Engineer: The target is a pyridoxamine 5'-phosphate oxidase N-terminal domain-containing protein from a Chloroflexota bacterium: MTMRSRRMEGDELRDYLDAGTGNEWGLLATLDREGYPHVVPLGYFRDGDDILLGTPDGTQKVRNAERDPRGSLTVTGSRTGGDLSGALLQGDIEVVRDPAARLELEREAHRRRGGADDEAPSEARPGAVYLRLRPKRTITWRYD

The starting binder is a nanobody, numbered sequentially rather than by an antibody scheme: EVQLVESGGGLVQAGGSLRLSCVASGIFTDNLLHAWYRQPPGNERDWVATILNGRTFYADSVKGRFTVSRDNAKNTLYLQMNSLEPEDTATYYCWDADEDIWGQGTLVTVSS

Computed backbone of the complex, before any changes:
């Protein structure tokens, strides 16, 4: 019997990307100045179909995204569980610098981690930005 | 440029405890991957523990004895080491995966 791969779409994909409470992370790829892939693990959360990743300003991934917005996020299943599932989201990255927009995203991240409302941030953290990946192409796989 | 400085190493008897600190000149957020590595004398640098987005991962040799944590407000990564064994003797380094940078290391010596 041959295992069949299938795609994840719609709410199944959204649920896959939201797996676990506040512990979502993946491999973010950006392009360096010479066009080589720069790939780092980074936590994320979903806003609709967009992916948000908070990160320190001035880091390589931020410099890369400002120069060339093309990027991707890859999320995979557990290696120890033999889970061969995954998702590749390719698209353009916006660097979100506006303090009001950053604060809203920081508050949303706080809520997703289970933080209490009275402990939520009241101002955007200096020296941090958000990367907003807007997927243009999605490749997913799951074996069942 | 982000810099990492480890501290808290020293000489300790087997069964003892130490807490290592790694202070960054830059800013930490929960969604960054940080790790501790160690280099025993005359050997390669070995992975010890990782923290990313509230999740922690440990090498089998240290599970149950070591705990990695991060205080983003202080831009500090910690490694709590309990039930130390002579085999834990090494220079311990913190690593920032995002910038691919290392601290200078802090020496831990565990005597019998």
């Amino acid at each position: 019997m041959t295992m069949r791969s299938r795609r994840m779409e719609g709410d199944e994909l959204r649920d896959y990307l939201d797996a676990g409470t506040g512990n979502e992370w993946g491999l973010l790829a950006t392009l360096d100045r010479e066009g080589y892939p720069h790939v780092v693990p980074l936590g994320y959360f979903r806003d609709g179909d967009d992916i948000l990743l908070g990160t320190p300003d001035g880091t390589q991934k931020v410099r890369n995204a400002e120069r060339d917005p093309r990027g991707s996020l890859t999320v995979t299943g557990s290696r120890t569980g033999g889970d061969l599932s995954g998702a590749l989201l390719q698209g353009d990255i916006e660097v979100v610098r506006d303090p009001a927009a950053r604060l809203e995203l920081e508050r949303e991240a706080h809520r997703r981690r289970g933080g209490a409302d009275d402990e939520a941030p009241s101002e955007a953290r200096p020296g941090a930005v958000y990367l907003r990946l807007r997927p243009k192409r999605t490749i997913t796989w799951r074996y069942d | 440029e982000v810099q990492l400085v480890e501290s808290g190493g020293g000489l300790v008897q087997a069964g003892g405890s130490l807490r290592l600190s790694c202070v960054a000149s830059g800013i930490f957020t929960d969604n960054l991957l940080h790790a501790w590595y160690r280099q025993p004398p005359g050997n390669e640098r070995d992975w010890v523990a990782t923290i990313l987005n509230g999740r922690t991962f440990y090498a089998d040799s240290v599970k149950g004895r070591f705990t990695v944590s991060r205080d983003n407000a202080k831009n500090t990564l910690y490694l709590q080491m309990n039930s130390l064994e002579p085999e834990d003797t090494a220079t311990y380094y913190c690593w920032d995966a995002d910038e691919d940078i290392w601290g200078q290391g802090t020496l831990v010596t565990v005597s019998s």

How does it sit?

Analyst: Every structure and outcome here is a computed prediction, with no laboratory measurement behind it. CDR1 makes much of the contact. Binder N31 lies against target L42, G43 and G54, hydrogen-bonding to both glycine backbones. Binder I27 and L32 rest on target P56, L33 meets target P41, and D30 pairs with target R113.

In CDR2, binder L52 leans on target W25 and N53 bonds to the backbone of target E24. CDR3 reaches target K61 and T59, while binder F28 and framework residues N72 and N75 hydrogen-bond to target R125.

Engineer: That design is our template, the best so far, on which each edit is made. What does R55I/A97R/D98A do in round one?

Analyst: It underperforms badly in silico. Binder R55 in CDR2 and A97 in CDR3 only graze target N23 and V40, but D98 forms a salt bridge with target K61. Alanine cannot keep that bridge, and the new arginine brings positive charge near the lysine. Either might hurt, but the variant has no reliable placement to inspect. The template stays.

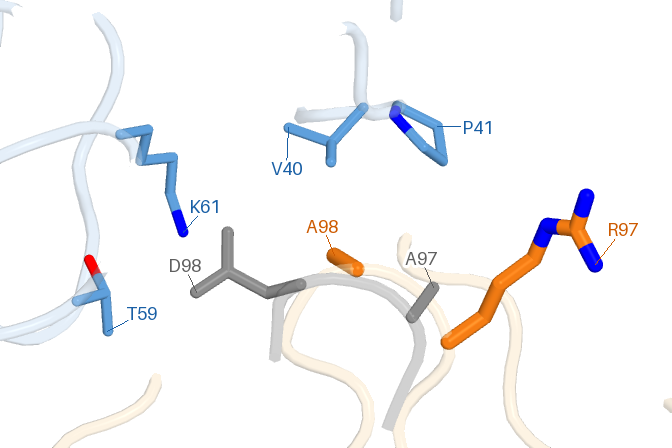
Binder edits D98A and A97R near target V40, P41, T59 and K61, with old side chains gray, new ones orange and target residues blue. Dashes in these pictures mark polar contacts in a single prediction; a bond that most other predictions lack is treated as absent in the text.

Engineer: Round two is I27L, in CDR1. How does it fare?

Analyst: It is predicted to impair binding, so isoleucine stays. Binder I27 nestles against target P56 and G127, whereas the leucine variant cannot be placed with confidence. The two side chains are equally large and similarly greasy but branch at different carbons, which suggests that shape matters here.

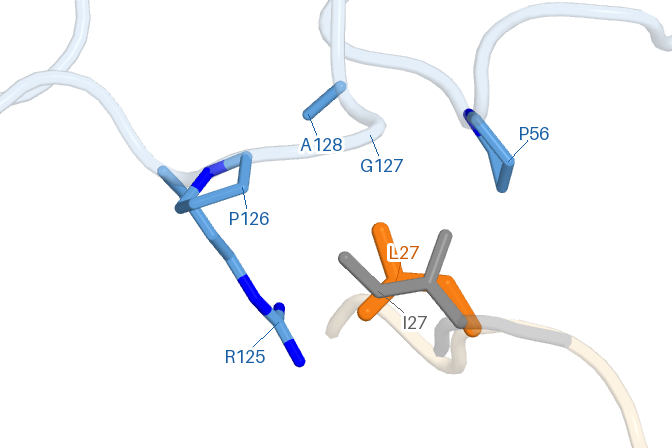
Binder edit I27L beside target P56, R125, G127 and A128.

Engineer: And N31I, in the same loop?

Analyst: The modelled interaction gets much weaker, and the edit is dropped. Binder N31 pairs its backbone with target G43 and uses its side-chain amide to bond to the backbones of target G43 and G54. Isoleucine has no polar group to do that, and no dependable pose emerges. I infer that this site needs its backbone hydrogen bonds satisfied.

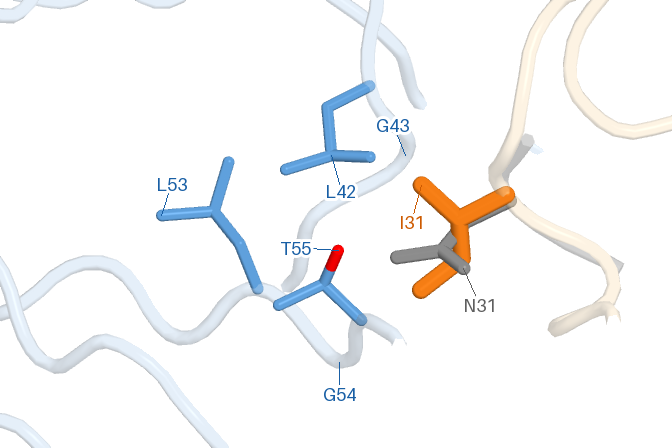
Binder edit N31I among target L42, G43, G54 and T55.

Engineer: What about L52I, in CDR2?

Analyst: It comes out ahead in the prediction and becomes the template. Leucine contacts target W25, while isoleucine keeps that contact and adds target P41 and L42. Branching closer to the backbone seems to fit this hydrophobic patch better. Next door, binder N53 also gains a hydrogen bond to target N23.

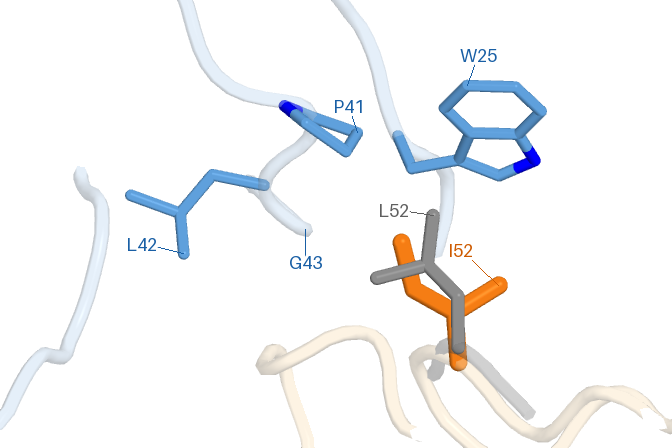
Binder edit L52I beside target W25, P41 and L42.

Engineer: Round five spans all three loops with N31L/N53Y/E99N. What happens?

Analyst: The complex is predicted to be strongly destabilized, and the template stands. Binder N53 hydrogen-bonds to target N23, E24 and R113, and E99 lies against target T59 while bonding to the backbone of target Q60. Their replacements can't be assessed because the variant's position is uncertain. Losing the binder's amide at 31 could suffice, judging from round three.

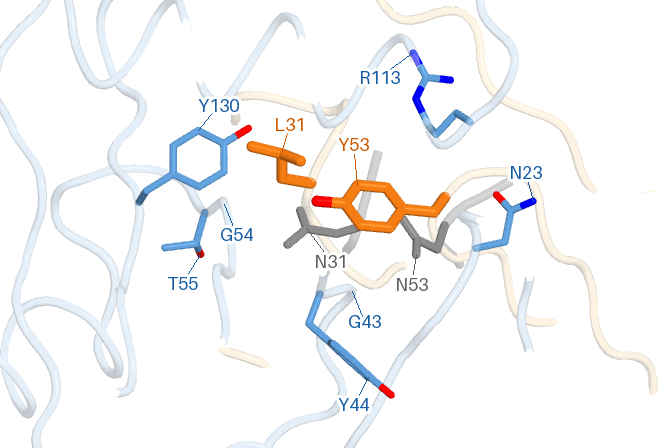
Binder edits N31L and N53Y near target N23, G43, G54 and R113.

Engineer: How does F28W/N53D/R55L compare?

Analyst: It comes out behind, so none of it carries forward. Binder W28 keeps the backbone bond to target R125. D53 trades the asparagine's hydrogen bonds for a salt bridge with target R113, while L55 gives up the arginine's salt bridge with target E24 and rests on target N23. Elsewhere, binder T29 gains contact with target P56 and N31 loses some with target G54. The new charge pair apparently fails to offset the losses, though no edit is isolated.

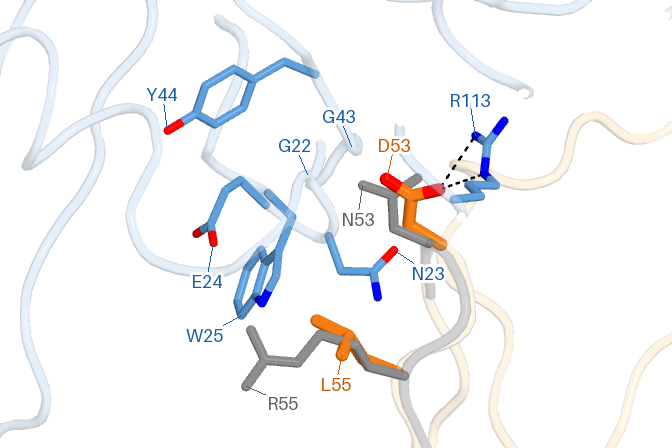
Binder edits N53D and R55L near target N23, E24 and R113.

Engineer: Next is N31Y/L32F/E99D. What is the prediction?

Analyst: Binding is predicted to be severely impaired, leaving the template as it is. Tyrosine replaces the binder's compact amide at target G43 and G54, phenylalanine enlarges the residue touching target P56, and aspartate shortens the one reaching target T59 and Q60. Crowding in CDR1 is plausible, but without a trustworthy pose it remains a guess.

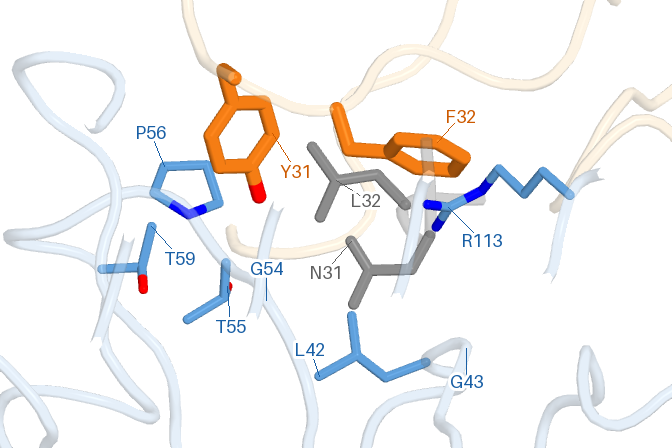
Binder edits N31Y and L32F, laid onto the earlier design's pose, near target G43, G54 and P56.

Engineer: What comes of F28D/T29I/I52L in round eight?

Analyst: It falls far behind in the prediction, and we keep the template. Binder F28 bonds to target R125 through its backbone, T29 touches target T55, and I52 covers target W25, P41 and L42. The variant has no settled placement. Returning to leucine undoes an earlier gain, but the starting design does adopt a pose with leucine, so the CDR1 edits probably contribute.

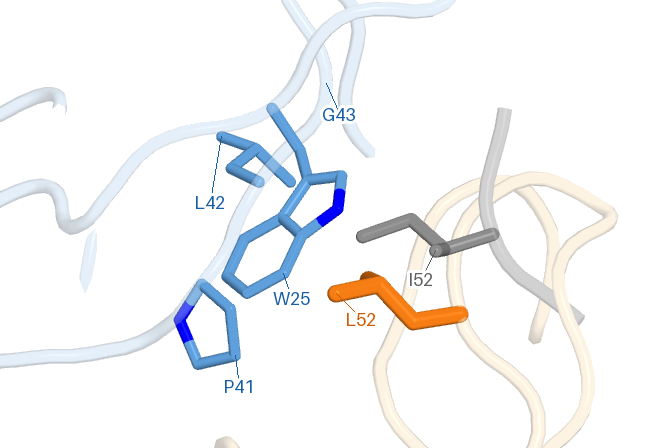
Binder edit I52L next to target W25, P41 and L42.

Engineer: And N31Y/L33G/E99R?

Analyst: This underperforms by a wide margin in silico and is set aside. Besides replacing binder N31, it removes the leucine side chain lying on target P41 and reverses the charge beside target T59 and Q60, near the positive K61. Each could be costly, and with no convincing pose I can't separate them.

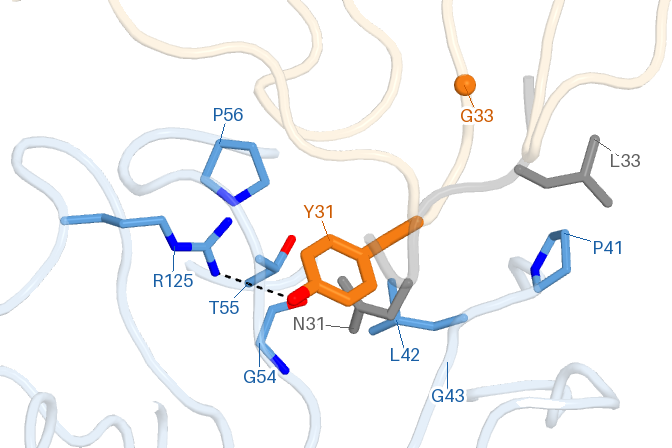
Binder edits N31Y and L33G near target P41, L42, G43 and G54.

Engineer: Round ten changes consecutive CDR1 residues, D30T/N31G/L32I. What follows?

Analyst: The modelled interaction weakens sharply, so the template holds. Threonine cannot reproduce binder D30's salt bridge with target R113, glycine lacks N31's amide, and isoleucine reshapes the side chain facing target P56. The variant cannot be positioned reliably. Glycine can hardly crowd anything, so lost interactions or a floppier loop seem likelier causes.

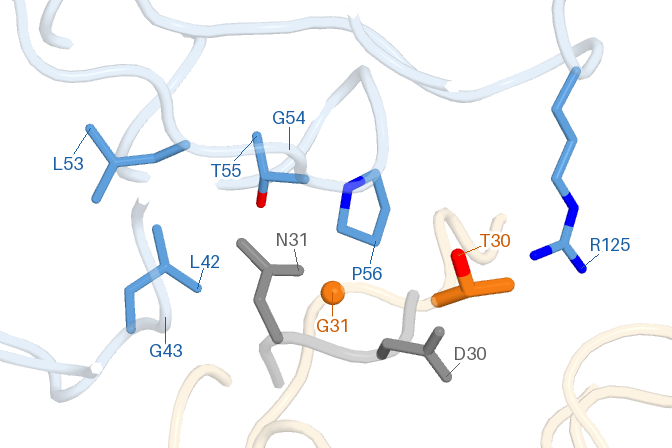
Binder edits N31G and D30T, laid onto the earlier design's pose, near target L42, G43, G54 and T55.

Engineer: What does F28I/H34F/N53V do?

Analyst: It outperforms the template in silico and replaces it, though the contacts don't explain why. Binder I28 keeps the backbone bond to target R125, and position 34 has no consistent target contact before or after. V53 loses the asparagine's hydrogen bonds and merely brushes target N23, E24, W25 and G43. Binder T29 and N31 also lose contact with target T55 and G54, respectively. Better internal packing is conceivable, but no single edit can take the credit.

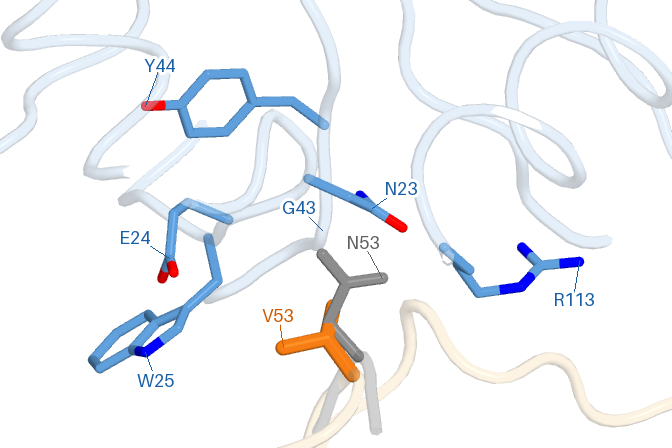
Binder edit N53V near target N23, E24, W25 and G43.

Engineer: Then comes G54R/T56I/F57D, all in the binder's CDR2. How does it do?

Analyst: It is predicted to stabilize the complex, and all three edits enter the template. The binder's glycine has no lasting contact, whereas R54 forms a salt bridge with target E24 and lies along target R113. Binder R55 loses its own bridge to that glutamate, so the pairing effectively moves over. Binder positions 56 and 57 make no stable contact in either form. That makes the arginine the likeliest contributor, without proving it.

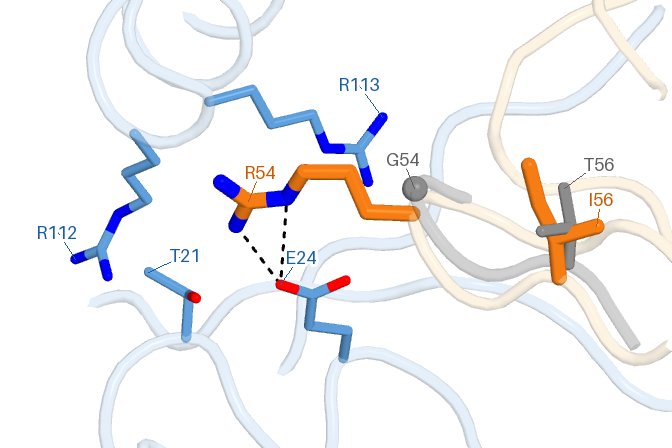
Binder edits G54R and T56I near target E24, R112 and R113.

Engineer: Round thirteen is N31F/L32E/I52F. What is the outcome?

Analyst: It is predicted to impair binding heavily, and the template is unchanged. Binder N31, which by now also hydrogen-bonds to target R113, becomes a nonpolar ring. A charge replaces the leucine on target P56, and another ring replaces the isoleucine fitted against target W25, P41 and L42. No credible pose results, so polarity and bulk both remain suspects.

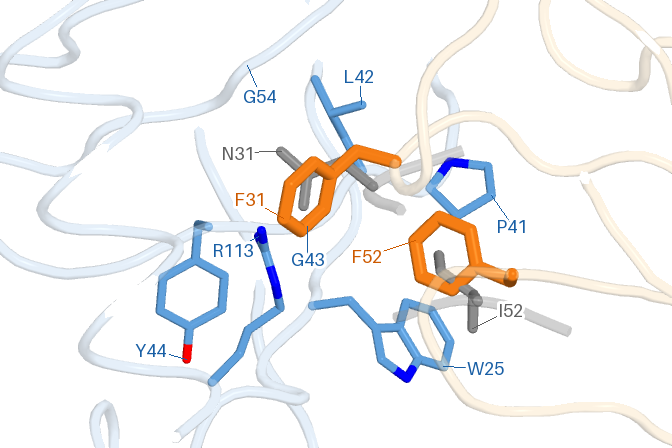
Binder edits N31F and I52F near target W25, P41, L42, G43 and G54.

Engineer: How about L32N/V53A/R55S?

Analyst: It comes out well behind in the prediction and is not kept. Binder N32 hydrogen-bonds to target T55 but gives up the leucine's contact with target P56. A53 only skims target E24, where valine sits against it, and position 55 stays marginal at target W25. Binder T29 and N31 regain contact with target T55 and G54, while E99 loses its bond to target Q60. My reading is that the gains don't repay the lost nonpolar contact, though the edits aren't separated.

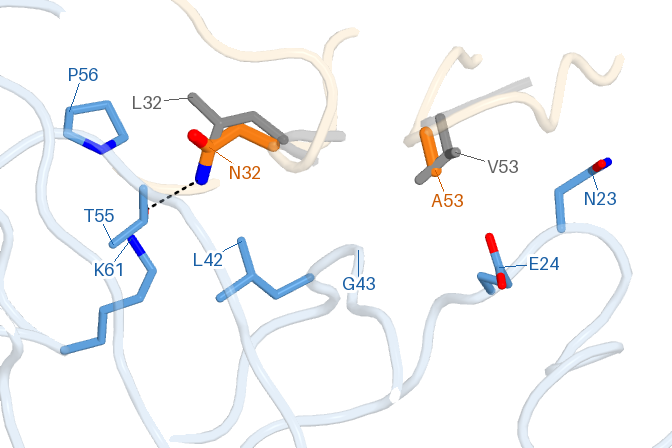
Binder edits L32N and V53A near target E24, G43, T55 and P56.

Engineer: What does R54Y do by itself?

Analyst: The modelled interaction gets weaker, so arginine stays. Tyrosine still touches target E24, but both the salt bridge and the contact with target R113 disappear. This lone edit supports the idea that a long, positive side chain suits the position better than an aromatic one.

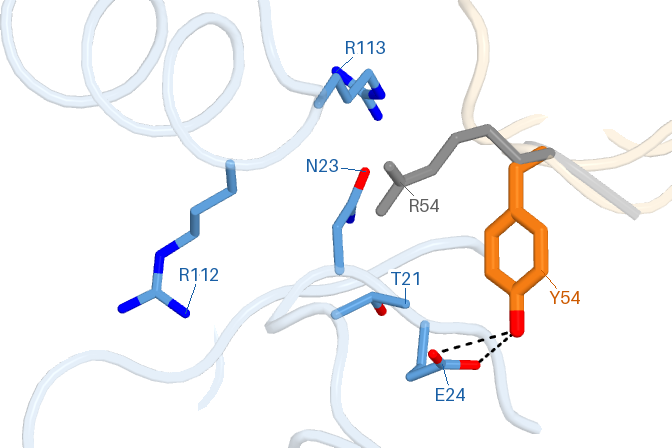
Binder edit R54Y beside target E24, R112 and R113.

Engineer: And I27D, back in CDR1?

Analyst: It is predicted to destabilize the complex greatly, and it is discarded. In the template, binder I27 is tucked against target P56, R125, G127 and A128. Aspartate might look like a partner for that arginine, yet it yields no well-defined pose. Together with the leucine result, this suggests a niche that selects for both nonpolar character and shape.

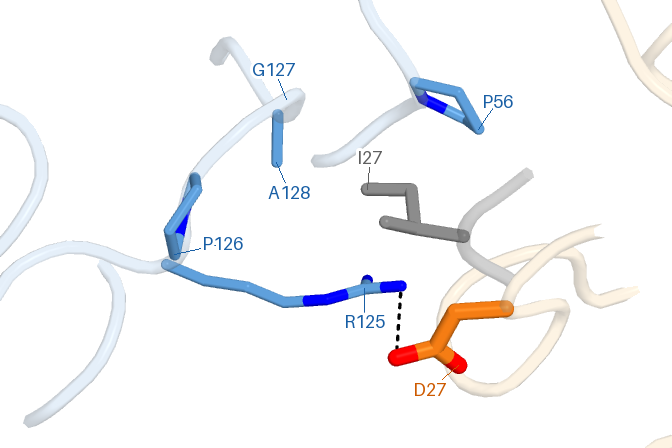
Binder edit I27D among target P56, R125, G127 and A128.

Engineer: Round seventeen is E99H, in CDR3. How does it fare?

Analyst: It underperforms markedly in silico, so glutamate stays. Binder E99 rests on target T59 and accepts a hydrogen bond from the backbone of target Q60. Histidine loses the bond and hardly reaches the threonine, and binder I27 also loses contact with target R125. The flexible carboxylate probably helps secure this edge of the interface.

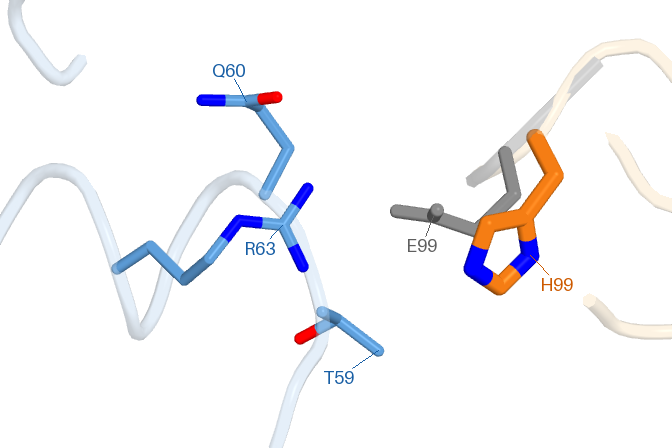
Binder edit E99H near target T59, Q60 and R63.

Engineer: Which design is best overall?

Analyst: The one from round twelve, carrying F28I/H34F/L52I/N53V/G54R/T56I/F57D: EVQLVESGGGLVQAGGSLRLSCVASGIITDNLLFAWYRQPPGNERDWVATIIVRRIDYADSVKGRFTVSRDNAKNTLYLQMNSLEPEDTATYYCWDADEDIWGQGTLVTVSS

It comes out far ahead of the start in the prediction, although its modelled interface is only moderately confident.

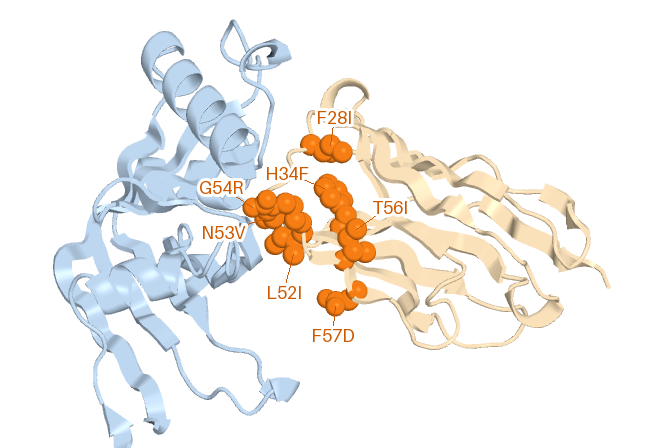
The whole final complex, with the target pale blue, the binder pale orange and side chains that differ from the start as orange spheres.

Engineer: So what does this target want from a binder?

Analyst: The predictions favor asparagine at binder position 31, bonding to the backbones of target G43 and G54. Every variant replacing it falls far behind, though only isoleucine is tried alone. They also favor isoleucine at binder 27, against target P56 and G127, and at binder 52, against target W25, P41 and L42. Around these, they favor binder R54 paired with target E24, and binder E99 reaching target T59 and Q60.

With less direct evidence, they support keeping binder L32 and L33 on the target's prolines, and binder D30 and D98 opposite target R113 and K61. Binder position 28 bonds through its backbone and seems more tolerant.

The predictions argue against losing the binder's amide at 31, putting a charge at 27, or placing tyrosine at 54 or histidine at 99. They also warn against treating leucine and isoleucine as interchangeable at 27 and 52.